The target was a VapC family toxin from a type II toxin-antitoxin system of a Chloroflexota bacterium: MALVVLDASVIIAFRDPADALHARAVTAFRAHVSDAFVLPASVYAEALIGPMRHGPQEVASLEQFIADFAMQIIPLTPDIARHAASLRARTPSLRLPDAFVLATGDSLGVGSVLTGDAAWLKFSPRAVLI

The starting binder was a 120-residue nanobody: DVQLVESGGGLVQPGGSLRLSCAASGDLSGLIYMGWYRQAPGKQRELVATIFKSGIPLYADSVKGRFTISRDNAKNTVYLQMNSLRPEDTAVYYCNARFKIGPLSFYDYWGQGTLVTVSS

Co-folded model of the target and the binder:
């Protein structure tokens, strides 16, 4: 059993059948169903924006999805934030929200960080493009 | 403690159908999902289908459209309806139940396995 961090693009793609990455997100979730999913608090916030715009039923739908996959939400601690700042400082093209996700993965020693953004392959050896 | 009791395996001709059952008993608090894996000779165990506590299913591509997983919550039993069976479906089928026992801690229970043979 490995720890697997999810980027928001993967969650959004899985939950939207019209998303261009939907089929790839489904395959990724299936491949890791017996692993442990980690949801950084920043990704949780990003995933909530759309549902909050659509209303409480969509928020409840996202919460049920998180519960079904037993995802563990990981807070942004000072140690994670300091590490994210270091990653960002060394890498001008790495956006701070993405640095939070990668730093969460580093802090937990995860096996992989799943993303729909190929740019992450340059930023982390843990990054896996779906 | 949790026990999984499987039934329904057997010999069937190509194109035929079988229905597997797995009854779970014991303390089911923390159950995330139940499902089926299979292992053919010389191959690694692979996911066939899983059904989450909410009723949402997830299927391997090789069985999608042919197999259906379902759950009877009153009986704590999951079923795998296997239609249009092919020789490549020949394997030992294992029932699986996964429990969350901590924030990042899980435990898997496994059945004994039931043999499905698809042959002329």

Residues are numbered sequentially along each chain, not by an antibody scheme. All structures and binding effects here, however plausible, were computed rather than measured.

The site spanned helices, strands and loops. The binder's CDR1 lay against target V33 and A70, while CDR2 met target R30, V33, Q64, D68 and F69, and framework D61 formed a salt bridge with target R30. CDR3 hydrogen-bonded to the target backbone at S34 and D35 and covered a patch made of target M1, L3, A36, A70 and Q72. Each mutant was built from and compared with the working design, meaning the best design up to that point.

## Mutant 1: I32P/S54R

I32P/S54R was expected to weaken binding greatly, and was dropped. Binder I32 had rested on target A70, and binder S54 had touched target Q64 and hydrogen-bonded to D68. The mutant could not be placed reliably on the target. Proline may have distorted CDR1, or arginine may have crowded a small space, but the two effects could not be separated.

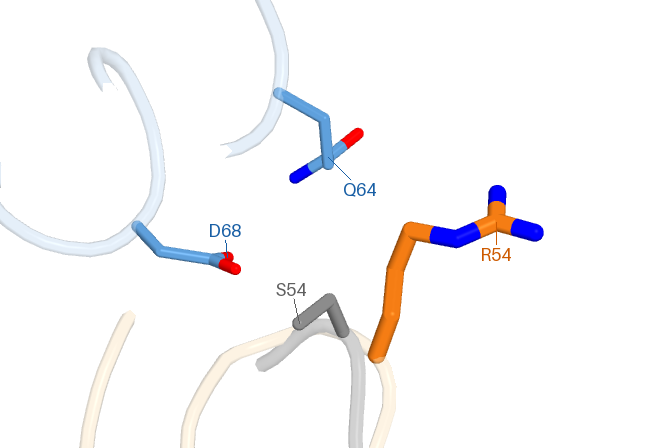
S54R laid onto the earlier design's pose, with the old side chain in gray, the new one in orange and target Q64 and D68 in blue. These views use one predicted model apiece and draw its polar contacts as dashes; the text goes by what most predictions agree on, which may be fewer bonds.

## Mutant 2: Y33F/F52Y/L104W

The binder with Y33F/F52Y/L104W was a far weaker predicted hit than the working design. Its binding mode was uncertain, leaving only the old contacts as clues. The swaps removed the hydroxyl available to bond with the backbone of target V33, added one to a ring lying against target V33, D68 and F69, and put more bulk beside target L3 and Q72. Any of these could have hurt.

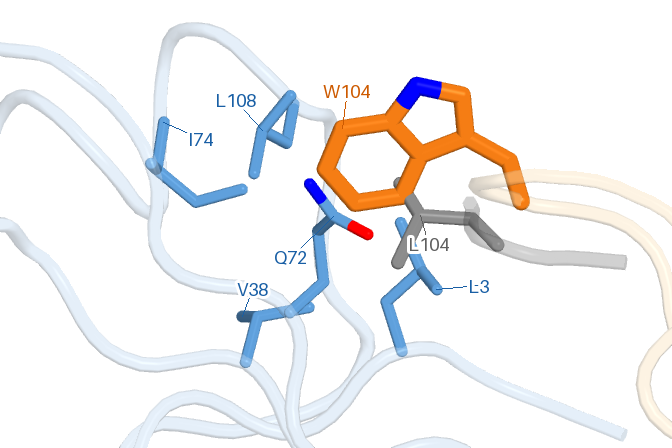
L104W among target L3, V38, Q72, I74 and L108.

## Mutant 3: K53Q

Computationally, the binder carrying K53Q bound better than the working design, and took its place. Binder K53 had made no stable contact, and Q53 only grazed target D68. However, neighbouring binder S54 gained a backbone hydrogen bond to D68, so the benefit may have come from how CDR2 settled against the target.

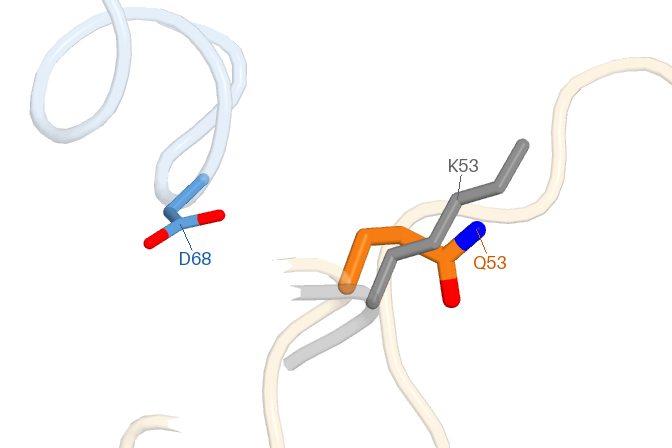
K53Q beside target D68.

## Mutant 4: I32L/L104F

With I32L/L104F, predicted binding suffered badly. Both new side chains kept the old partners: target A70 for binder L32, and target L3 and Q72 for binder F104. Binder P103 lost its contact with target Q72, perhaps because the larger ring shifted CDR3, but that alone hardly explained so large a drop.

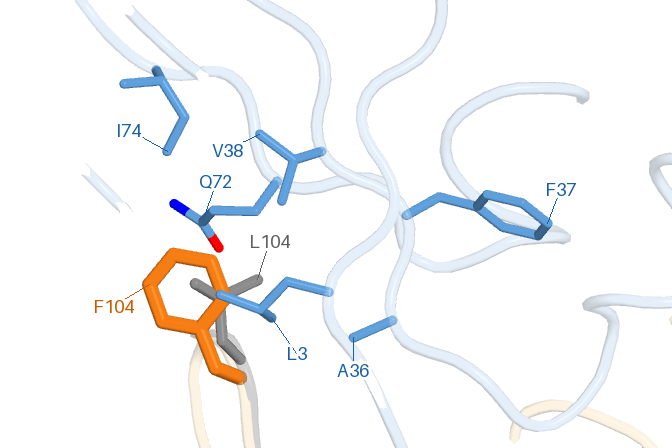
L104F with nearby target residues, including L3, V38 and Q72.

## Mutant 5: S54N

S54N was expected to make binding much weaker. Serine had touched target Q64 and hydrogen-bonded to target D68 through both side chain and backbone, whereas asparagine merely leaned on D68. Binder I56 gained contact with target F14 and F69, but binder F52, P103 and F106 parted from target D68, Q72 and A70, respectively. Polarity was apparently not enough here: the short reach of serine seemed to matter.

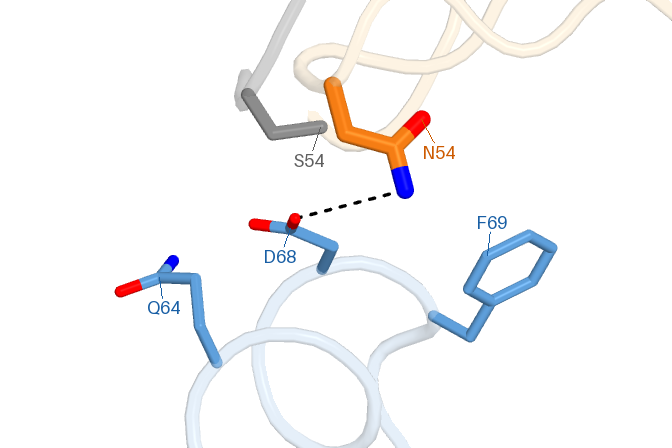
S54N against target Q64, D68 and F69.

## Mutant 6: I32V/F106G

I32V/F106G gave a much weaker predicted hit, with no dependable placement on the target. Binder I32 had contacted target A70, and binder F106 had covered target M1, A36 and A70. Glycine removed that whole ring and added backbone flexibility, making it the likelier cause, although this mutant did not isolate it.

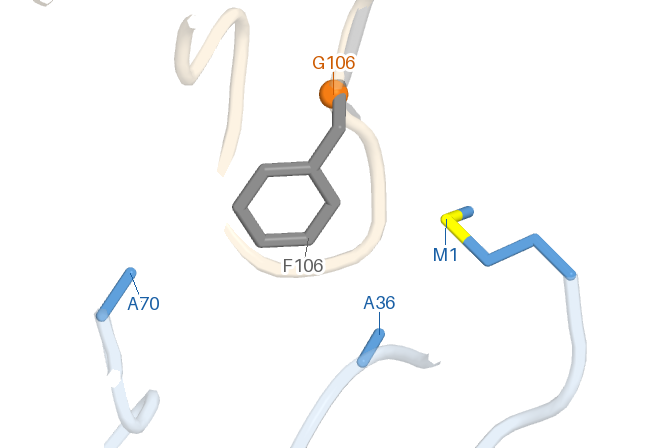
F106G laid onto the earlier design's pose, near target M1, A36 and A70.

## Mutant 7: P103V

In the computation, the binder carrying P103V bound about as well as the working design, which stayed unchanged. Valine sat against target Q72 as proline had, and binder L104 picked up target V38. The loop therefore did not appear to depend on proline's rigid ring.

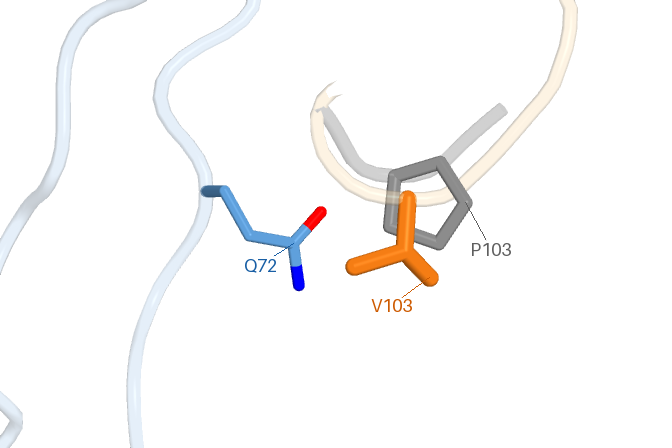
P103V next to target Q72.

## Mutant 8: R98H

For R98H, modelled binding fell sharply. In the working design, binder R98 had lain against target S34 and hydrogen-bonded to the backbone of target V33, S34 and D35. With histidine, no trustworthy complex emerged. Arginine can offer hydrogen bonds to several backbone carbonyls at once, and the shorter histidine probably could not span this loop.

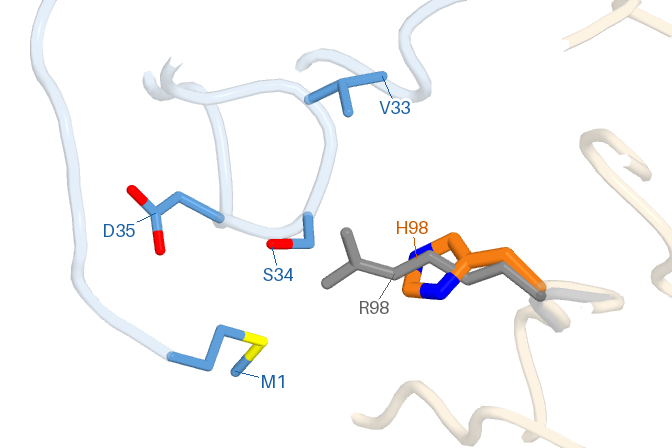
R98H laid onto the earlier design's pose, with target M1, V33, S34 and D35.

## Mutant 9: Y33T

Y33T was expected to weaken binding. The binder's tyrosine had pressed against target V33 and hydrogen-bonded to its backbone, while threonine made no lasting contact. Binder F52 also lost touch with target V33. Threonine was likely too short to reach the valine or to support the neighbouring ring.

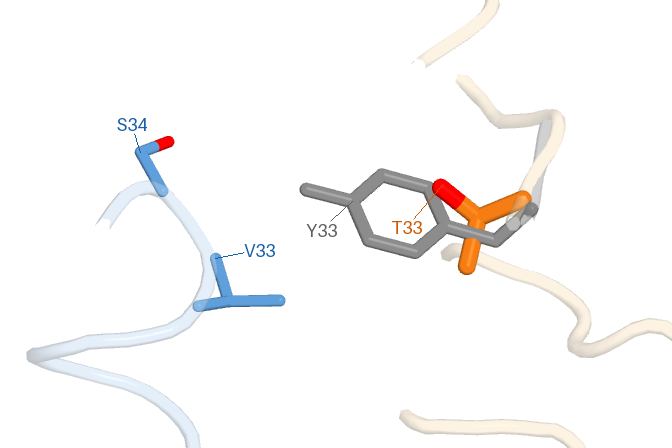
Binder swap Y33T beside target V33 and S34.

## Mutant 10: F106L

The binder with F106L was predicted to be a far weaker hit. Leucine still reached target M1 and A36 but no longer A70. Further away, binder Y33 and F52 lost their packing against target V33, and binder L47 left target R30. The broad phenylalanine ring may thus have helped seat the whole binder in a way that a smaller, branched side chain could not.

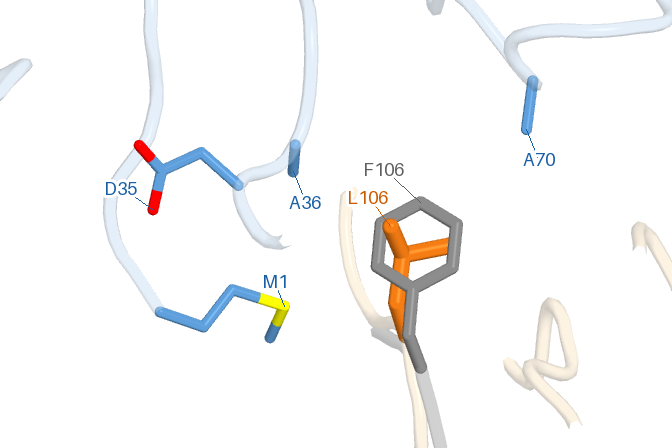
F106L with target M1, D35, A36 and A70.

## Mutant 11: Q53R/R98Y

Computationally, the binder carrying Q53R/R98Y bound far less well than the working design, and its position on the target was unresolved. Binder Q53 had only brushed target D68, whereas binder R98 had held the target backbone from V33 to D35. Losing that hold was a plausible cause, in line with R98H, though Q53R may have contributed.

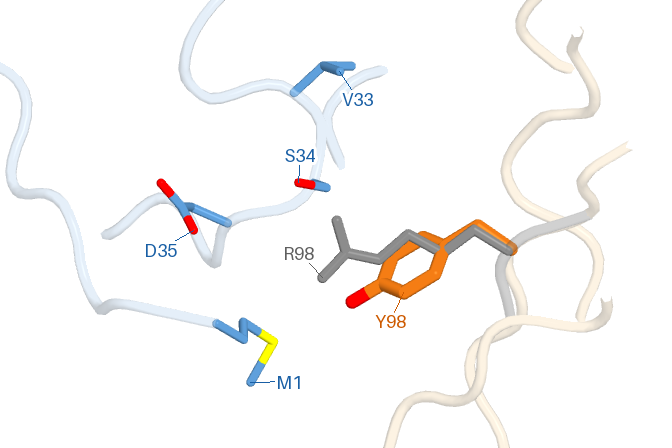
R98Y laid onto the earlier design's pose, with target M1, V33, S34 and D35.

## Mutant 12: I32V/Y33H/P103I

With I32V/Y33H/P103I, predicted binding improved, and all three swaps joined K53Q in the working design. Binder V32 and I103 retained the contacts with target A70 and Q72, respectively. Binder H33 stayed against target V33 but lacked tyrosine's hydrogen bond. Elsewhere, binder framework Y37 gained a hydrogen bond to target S34, and binder L104 reached target V38.

No single swap could take the credit, and the V38 contact had also appeared with P103V without a clear benefit. Still, the hydrogen bond from binder position 33 was dispensable in this combination. Set beside Y33T, that suggested ring packing was the more important role.

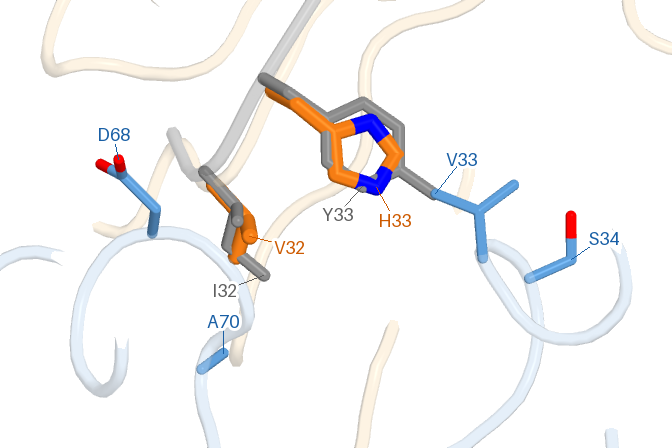
Binder swaps Y33H and I32V with target V33, S34, D68 and A70.

## Mutant 13: I56L/P57T

I56L/P57T was expected to improve binding, and both swaps were carried forward. Binder I56 had just skimmed target D68, but L56 settled against target F14 and F69, and binder L58 also reached F14. Binder R98 gave up its hydrogen bond to the backbone of target V33. Covering aromatic surface with leucines plausibly outweighed that loss. Binder position 57 made no consistent contact before or after, although removing its proline may have let CDR2 adjust.

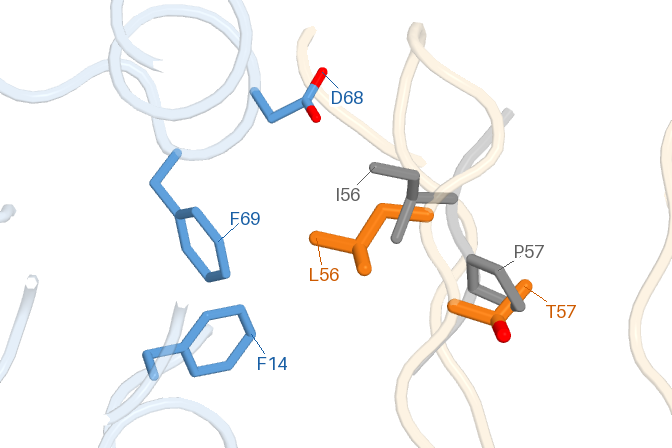
I56L and P57T with target F14, D68 and F69.

## Mutant 14: H33L/F52W/R98E

H33L/F52W/R98E produced a far weaker predicted hit, for which no reliable pose was found. Binder H33 and F52 had both rested on target V33, with F52 also meeting target D68 and F69. Binder R98 had donated hydrogen bonds to the backbone of target S34 and D35, which a charged glutamate cannot do. That offered one explanation, but the ring lost at binder position 33 or enlarged at 52 could also have mattered.

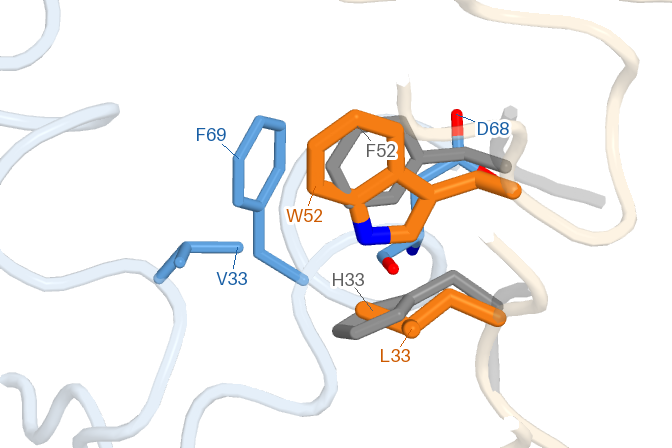
Binder swaps F52W and H33L with target V33, D68 and F69.

## Mutant 15: K100S/F106M

As modelled, the binder carrying K100S/F106M bound less well than the working design, and was not kept. Binder K100 had hydrogen-bonded to target Q72, whereas serine made only glancing contact with target A70 and Q72. Binder M106 preserved the contacts with target M1, A36 and A70.

Hydrogen bonds appeared from binder R98 to the backbone of target V33, and from the backbone of binder L104 to target Q72. Yet binder H33, L58 and I103 lost their packing against target V33, R30 and Q72, respectively. The new bonds apparently did not repay the losses, and either swap could have been responsible.

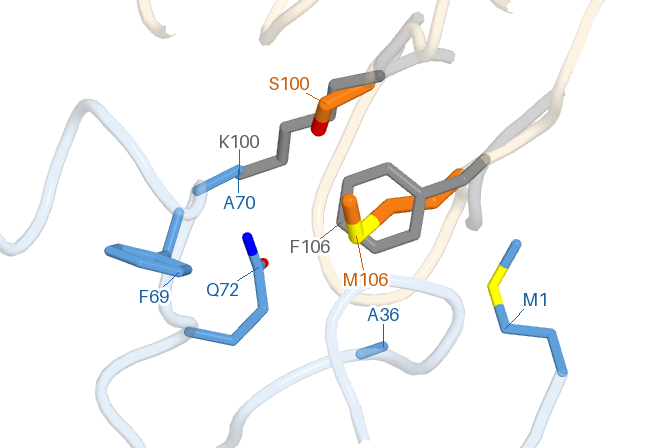
F106M and K100S with target M1, A36, F69, A70 and Q72.

## The final design and what the target favored

The best design overall was mutant 13, which carried I32V/Y33H/K53Q/I56L/P57T/P103I and was predicted to bind far better than the start: DVQLVESGGGLVQPGGSLRLSCAASGDLSGLVHMGWYRQAPGKQRELVATIFQSGLTLYADSVKGRFTISRDNAKNTVYLQMNSLRPEDTAVYYCNARFKIGILSFYDYWGQGTLVTVSS

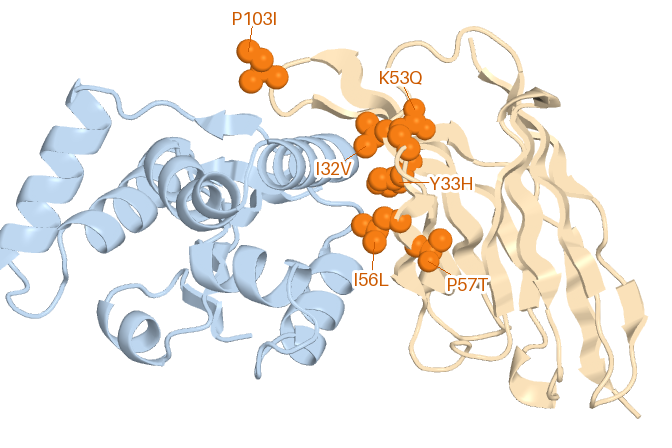
The whole final complex, with the target in pale blue, the binder in pale orange and the side chains that differ from the start as orange spheres.

The predictions most clearly favored keeping three binder residues, each costly to replace on its own. These were R98, a long hydrogen-bond donor for the target backbone at S34 and D35; S54, a small polar partner for target D68; and F106, an aromatic ring across target M1, A36 and A70.

Around them, the favored binder had rings at 33 and 52 against target V33, valine at 32 against target A70, glutamine at 53, and leucines at 56 and 58 over target F14 and F69. Binder L104 covered target L3 and V38, while position 103 accepted proline, valine or isoleucine beside target Q72. Polar links ran from binder K100 to target Q72, from binder Y37 to target S34, and from binder Y59 and D61 to target R30, though none was tested alone.

The predictions argued against replacing the binder's arginine at 98, lengthening its serine at 54, or trading its rings at 33 and 106 for small or branched side chains. Larger aromatics at binder positions 52 and 104 also fared poorly, but only in combination with other swaps, so that warning was less certain.